Designing a minibinder against an ACT domain

The surface this binder covers lies where a helix meets the edge of a beta sheet. The target's helix presents Leu79, Gln80, Leu83 and Ala84, with Thr76 and Gly77 in the loop before it. Alongside runs a strand, Ser92 to Ser99, that carries hydrophobic Ile93 and Ile96 and leads into Thr100.

The target is an ACT domain-containing protein, possibly shown as just one domain: MERRFYLVDAQVLPEVFLKVVRAKELLASGEARSISAATRSVDLSRSAFYKYKDCIFDSENGREVITVMATLRDETGALQSLLAGISAAGASIVTINQSTPENGAALVAVTIRTDTMQMTPEELTEKLSRQRMVVGVHCGYNL

The starting minibinder has 65 residues: MKRRRVKGWNWRFSDDGTLHFYLIFDDGSYSAVSRKMTREELMELLSNPDKFRDFFIRALKLLGV

This is the structural model for those sequences.
Amino acid sequence: MERRFYLVDAQVLPEVFLKVVRAKELLASGEARSISAATRSVDLSRSAFYKYKDCIFDSENGREVITVMATLRDETGALQSLLAGISAAGASIVTINQSTPENGAALVAVTIRTDTMQMTPEELTEKLSRQRMVVGVHCGYNL
Amino acid sequence: MKRRRVKGWNWRFSDDGTLHFYLIFDDGSYSAVSRKMTREELMELLSNPDKFRDFFIRALKLLGV
């Protein structure tokens, strides 16, 4: 199913969503070193954090950065296809890191900004995982 | 002097706008070349597998391979 995002004034949002944004800020700034610490700091359950972390974003702070970690087949065009998929999702690429393939597979780490992204990180990883040349992929929120 | 054998390579684009290319040798040493590059230039380079391959080959030549 396709996701839709709306721009909503924070004043009309339930407090739980504002806490989610606050917890993500603490993690991004390094003030909290773990999800447990961040969620405790804002009086938010971990389950609520995981439920909403990819559904609500601060549009004013729109430079959230996550890392897409992909294992690619050692084939021509695999990197280009991965990057095209990330760009098609509306994400901005910040860094890329790739090493020599081992056992026919290459590890690639792509750090992206998600402020214009049209889907959740989980939806992005699922979409990227469907590429023929992608052996595995996941996203992380760490810096 | 004994020539080092290439074991592998790594490349990365860092958030300060530098493209790094590392050639890694079997004795644990490495050689590196770097170039400042805008994100727009990088995405143009990466959008075409032939251009990226040619850049890769040129980087290897600069490192003596």

Each candidate adds mutations to the template, the best design so far, and is compared with it. All structures and outcomes come from a predictive model, not from experiments. Mutations are always in the binder, and the residues they contact belong to the target.

1. Gly8Glu, Leu46Val and Phe52Gln come first. Gly8 grazes Thr100, Phe52 grazes Gln80, and Leu46 rests against Leu83 while its backbone hydrogen-bonds to Gln80. The combination is predicted to be damaging. The model cannot place this binder reliably, though trimming one hydrophobic side chain and making another polar may weaken the helical face.

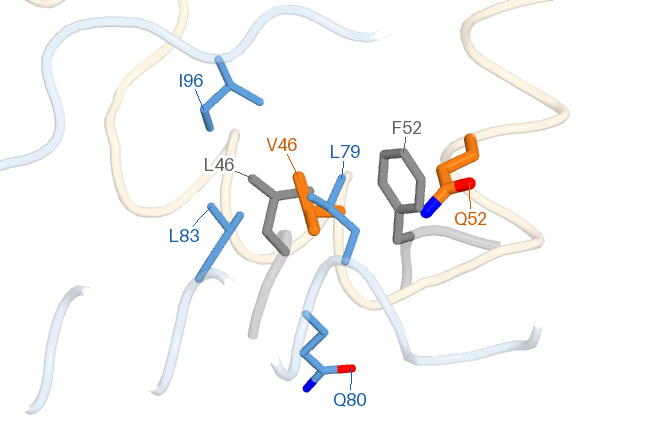
Leu46Val and Phe52Gln near target Leu79, Gln80, Leu83 and Ile96, with old side chains gray, new ones orange and target residues blue. The close-ups each come from a single predicted structure, whose polar contacts are dashed; only those that persist from model to model count as bonds in the text.

2. Asp15Phe and Leu42Trp add aromatic bulk where Asp15 brushes Val94 and Thr95 and Leu42 brushes Ile96. The candidate scores below the template. Its docking is uncertain, so crowding by either ring is only a guess.

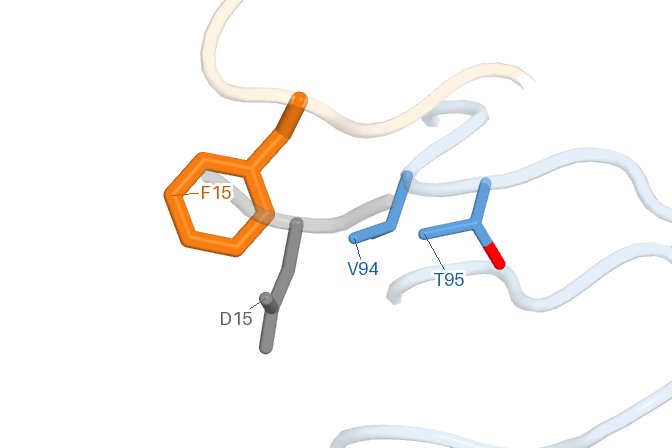
Asp15Phe beside target Val94 and Thr95.

3. Gly8Tyr, Trp11His and Phe13Ile alter the binder's first strand. Gly8 just reaches Thr100, Trp11 lies against Leu79, Ile96 and Gln98 and hydrogen-bonds to Gln98, and Phe13 pairs its backbone with Ile96. Predicted affinity decreases sharply. No dependable arrangement emerges, perhaps because the changes together unsettle the strand pairing.

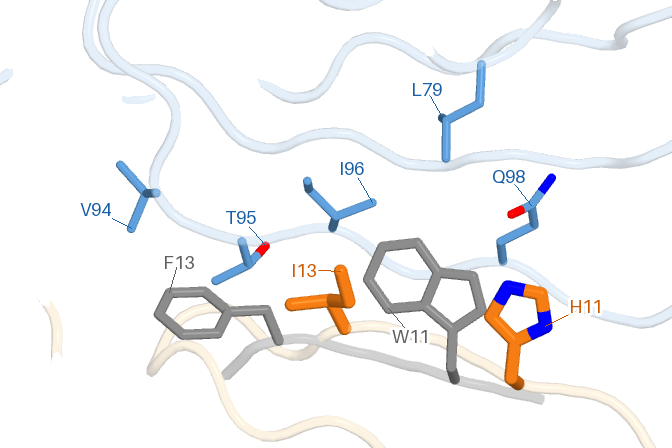
Trp11His and Phe13Ile with target Leu79, Val94, Thr95, Ile96 and Gln98.

4. Phe13Met and Leu46Val change the residue paired with Ile96 and the one touching Gln80 and Leu83. They are predicted to be very harmful, and the binder's position is again unresolved. Leu46Val has now appeared in two losing candidates, but never alone.

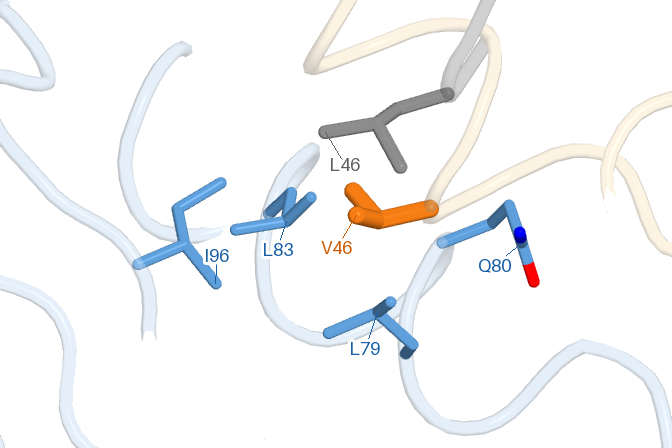
Leu46Val near target Leu79, Gln80, Leu83 and Ile96.

5. Trp11Leu removes the large ring that contacts Leu79, Ile96 and Gln98. This single mutation is predicted to be advantageous and enters the template. The binder shifts: the backbone of Leu11 pairs with Ile96 instead of Gln98, Lys7 takes over the pairing with Thr100 from Trp9, and Val6 also bonds to Thr100. The strand appears to slide by two residues, probably into a better-fitting register.

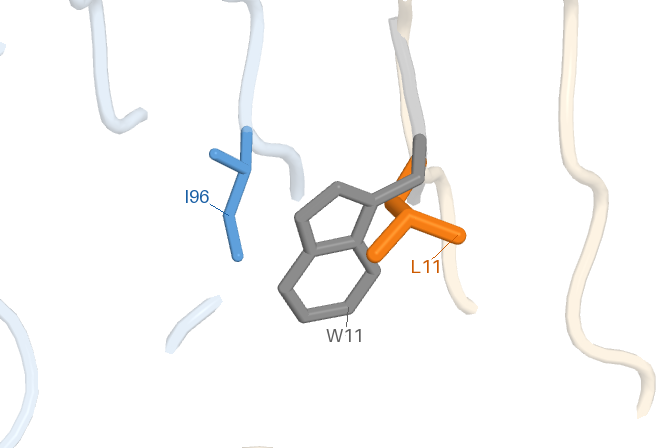
Trp11Leu beside target Ile96.

6. Next are Asn10Gln, Leu46Ile and Pro49Glu. In the shifted complex, Asn10 skims Thr95 through Asn97, Leu46 leans on Leu83 and Ile96, and Pro49 meets Gln80. The candidate scores above the template and replaces it. Gln10 lies along Asn97 and hydrogen-bonds to it, while Glu49 touches Thr76 and Gln80 and bonds to the Gly77 backbone. Ile46 makes only light contacts, so the longer reach of the polar side chains may explain the gain.

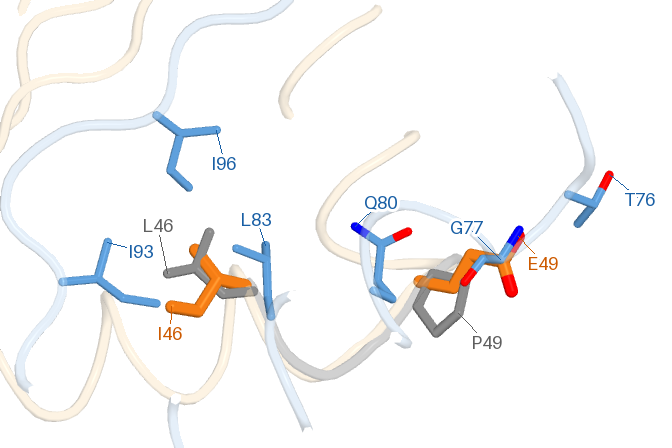
Leu46Ile and Pro49Glu among target Thr76, Gly77, Gln80, Leu83, Ile93 and Ile96.

7. Leu42Phe enlarges a helix residue that currently has no lasting contact with the target. Predicted affinity increases, and the mutation stays. Phe42 settles against Ile93, although Glu49 loses touch with Thr76. The ring likely covers hydrophobic surface that leucine could not reach.

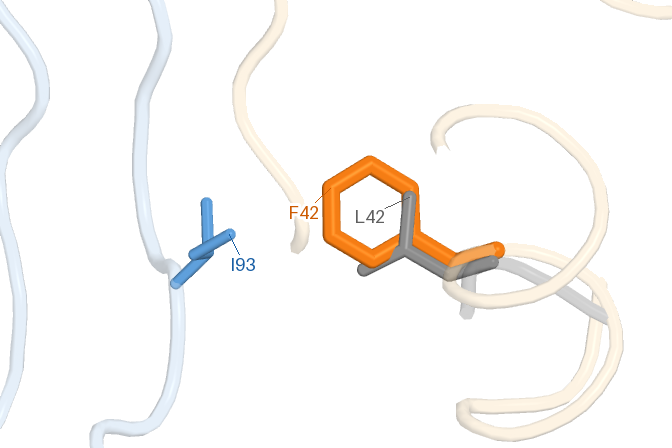
Leu42Phe next to target Ile93.

8. Leu11Glu, Phe42Tyr and Glu49Arg arrive together. Leu11 pairs with Ile96, Phe42 covers Ile93, and Glu49 contacts Gly77 and Gln80. The set is predicted to be severely damaging. With no trustworthy complex to inspect, added polarity at positions 11 and 42 and the charge reversal at 49 all remain suspects.

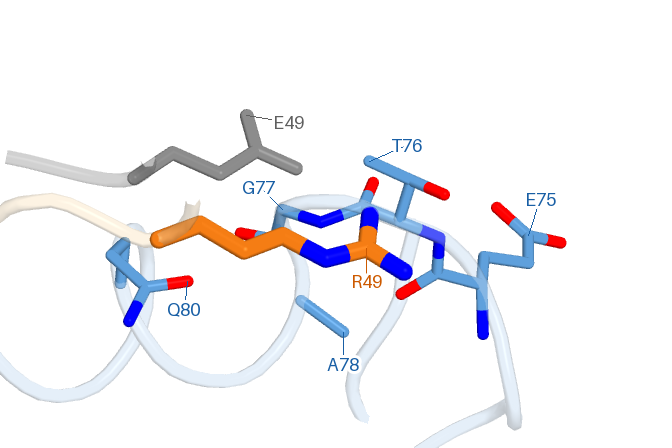
Glu49Arg near target Glu75, Thr76, Gly77, Ala78 and Gln80.

9. Tyr22Lys and Asn48Ser affect a strand residue and a loop residue, neither in steady contact with the target. The pair is predicted to be helpful and is carried forward. Ser48 grazes Gln80, Gln10 gains contact with Thr95, and Lys22 stays off the target. These small differences do not clearly explain the result.

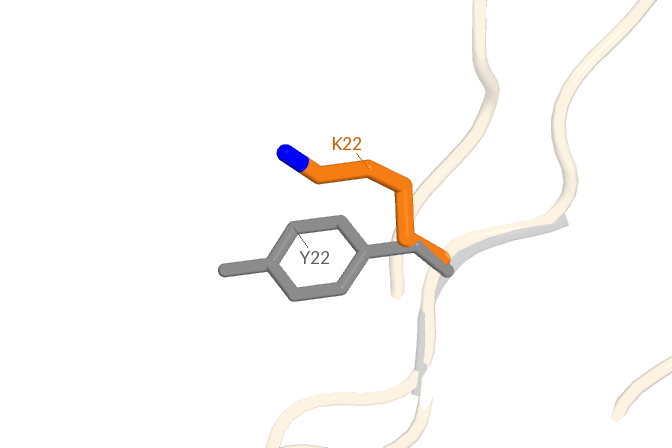
Tyr22Lys, with no target residue close enough to show.

10. Leu11Val and Glu49Asn shorten two side chains. Leu11 pairs with Ile96, and Glu49 now touches Thr76, Gly77 and Gln80. This candidate falls below the template. Val11 keeps the backbone pairing, but Asn49 loses its contacts, plausibly for lack of reach. Hydrophobic packing also rearranges, with Phe42 trading Ile93 for Ile96 and Phe52 leaving Leu79.

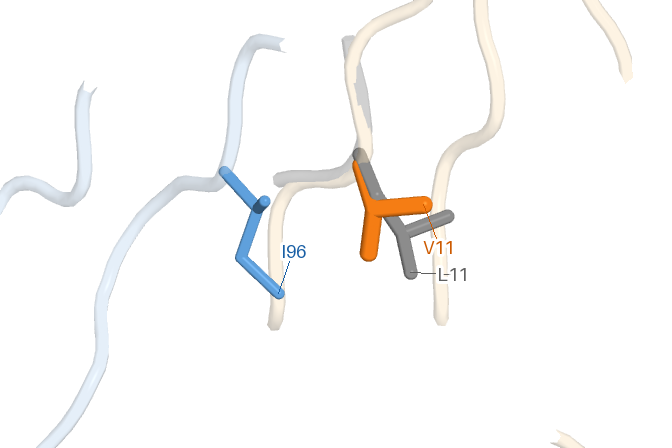
Leu11Val beside target Ile96.

11. Leu11Asn, Arg12Trp and Phe13Val rewrite the stretch that runs along Ile96, Thr95 and Val94, respectively. Predicted affinity drops steeply. The model finds no convincing placement. Backbone pairing may depend on the side chains that support the strand, though no one mutation can be blamed.

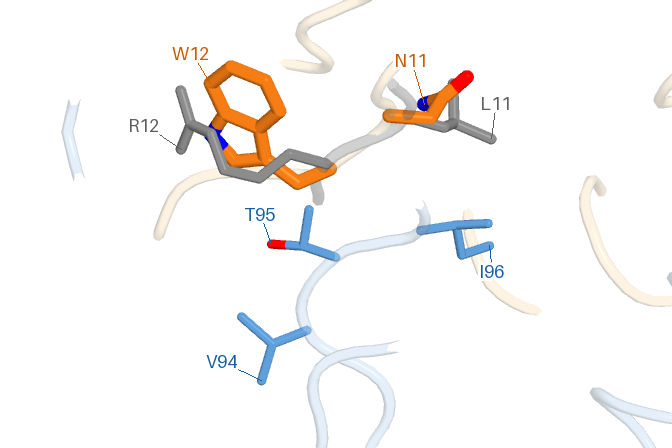
Leu11Asn and Arg12Trp along target Val94, Thr95 and Ile96.

12. Phe42Glu and Ser48Tyr replace the ring on Ile93 and a serine that brushes Gln80. The candidate scores far below the template. Neither new residue holds a contact, and the binder moves, pulling Ile46 off Leu83 and Ile93 and breaking the Arg39 hydrogen bond to the Ile93 backbone. A carboxylate is probably a poor match for this hydrophobic patch.

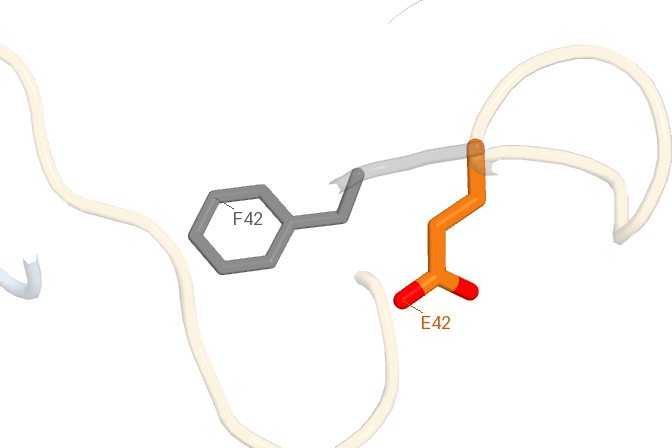
Phe42Glu, with no target residue within drawing range.

13. Val6Ile and Leu62Arg change a residue whose backbone bonds to Thr100 and another with no regular target contact. They are predicted to be tolerated, with no real gain, so the template stands. Ile6 keeps the bond, as expected for a main-chain interaction, and Arg62 remains unengaged.

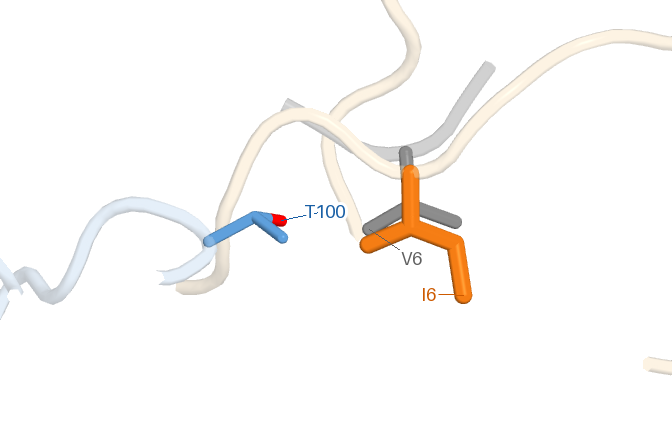
Val6Ile beside target Thr100.

14. Phe13Leu, Thr38Ser and Ser47Leu follow. Phe13 pairs with Val94, Thr38 makes no stable contact, and Ser47 only skims Gln80. Predicted affinity rises, making this the new template. Leu13 preserves the pairing and Ser38 stays clear, while Leu47 nestles against Leu83 and Ala84 and the Ile46 backbone bonds to Gln80. Extra nonpolar coverage of the target helix is the likeliest reason, although Ser47Leu is not tested alone.

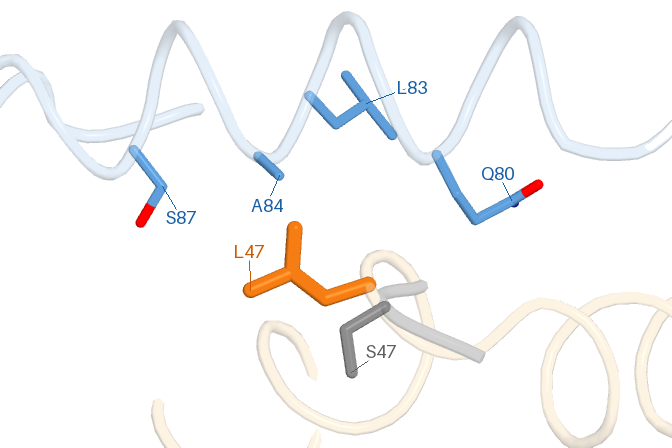
Ser47Leu near target Gln80, Leu83, Ala84 and Ser87.

15. Ser48Met and Phe52Trp enlarge a residue grazing Gln80 and one resting on Leu79. The candidate scores about level with the template and is not kept. Both new side chains touch the target only lightly, and Ile46 loses its bond to Gln80. Added bulk seems to bring no tighter fit.

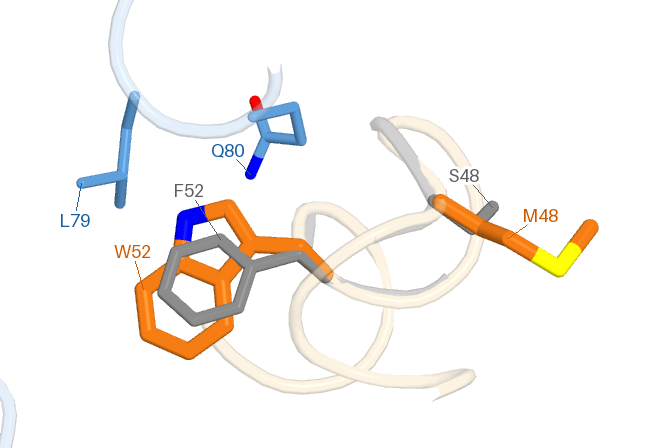
Phe52Trp and Ser48Met near target Leu79 and Gln80.

16. Lys7Arg, Phe42Val and Leu47Ala alter the residues that contact Thr100, Ile93, and Leu83 and Ala84, respectively. Together they are predicted to be harmful. Arg7 retains the backbone bonds, but Val42 and Ile46 lose Ile93, and Ala47 merely brushes Gln80. The smaller side chains probably leave hydrophobic surface uncovered.

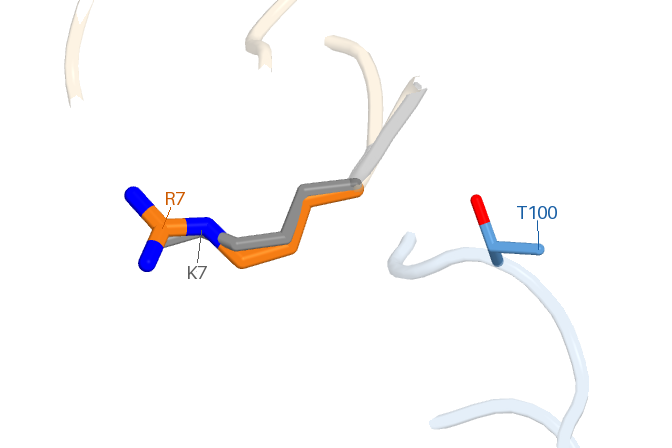
Lys7Arg beside target Thr100.

17. Lys7Asn removes the charge from a residue that bonds to Thr100 through its backbone. It is predicted to be harmless but no improvement, and the template is unchanged. Asn7 makes the same bonds, suggesting that the side chain matters little here.

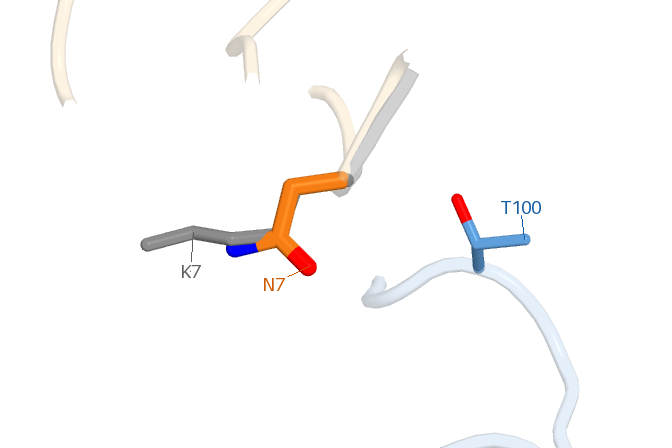
Lys7Asn beside target Thr100.

18. Ser14Ala and Arg35Glu change residues without steady target contacts, while Ser48Asn changes one that grazes Gln80. Predicted affinity holds roughly constant, and none is adopted. Asn48 still just brushes Gln80 and the other two remain uninvolved, which fits a peripheral role.

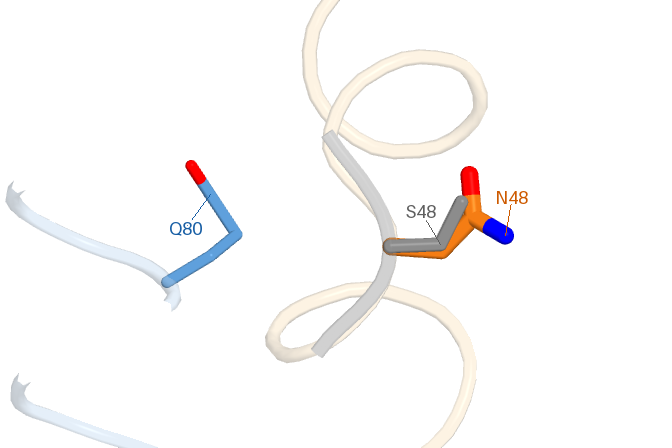
Ser48Asn near target Gln80.

The best design is candidate 14, which scores far above the start and has a confidently modelled interface. It carries Asn10Gln, Trp11Leu, Phe13Leu, Tyr22Lys, Thr38Ser, Leu42Phe, Leu46Ile, Ser47Leu, Asn48Ser and Pro49Glu.

Its sequence is: MKRRRVKGWQLRLSDDGTLHFKLIFDDGSYSAVSRKMSREEFMELILSEDKFRDFFIRALKLLGV

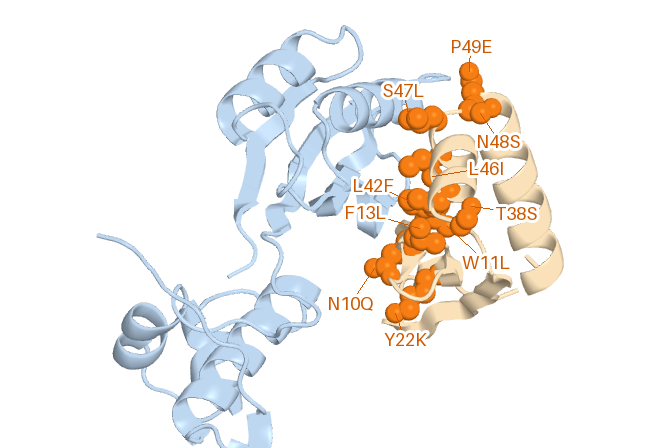
The final complex, with the target pale blue, the binder pale orange and side chains that differ from the start shown as orange spheres.

For this target, the predictions favor a strand that extends the sheet, with binder positions 7, 9, 11 and 13 paired to target Thr100, Gln98, Ile96 and Val94. Leucine at 11 is preferred to tryptophan, apparently because it lets Trp9 take the space by Leu79, Ile96 and Gln98. Polar side chains complete this edge: Gln10 bonds to Asn97, Arg12 rests on Thr95, and Asp15 forms a salt bridge with target Arg113.

On the binder's helices, the model favors substantial hydrophobic residues: Phe42 on Ile93, Ile46 against Leu83, Ile93 and Ile96, Leu47 on Leu83 and Ala84, and Phe52 on Leu79. At the rim, Arg39 bonds to the Ile93 backbone and the long Glu49 reaches Thr76 and Gln80. Positions 6, 7 and 48 accept some variety.

The changes to avoid are polar residues at 11, charged or small ones at 42, and shorter side chains at 46, 47 and 49. Each comes from candidates with several mutations, so these are patterns in the predictions rather than isolated effects.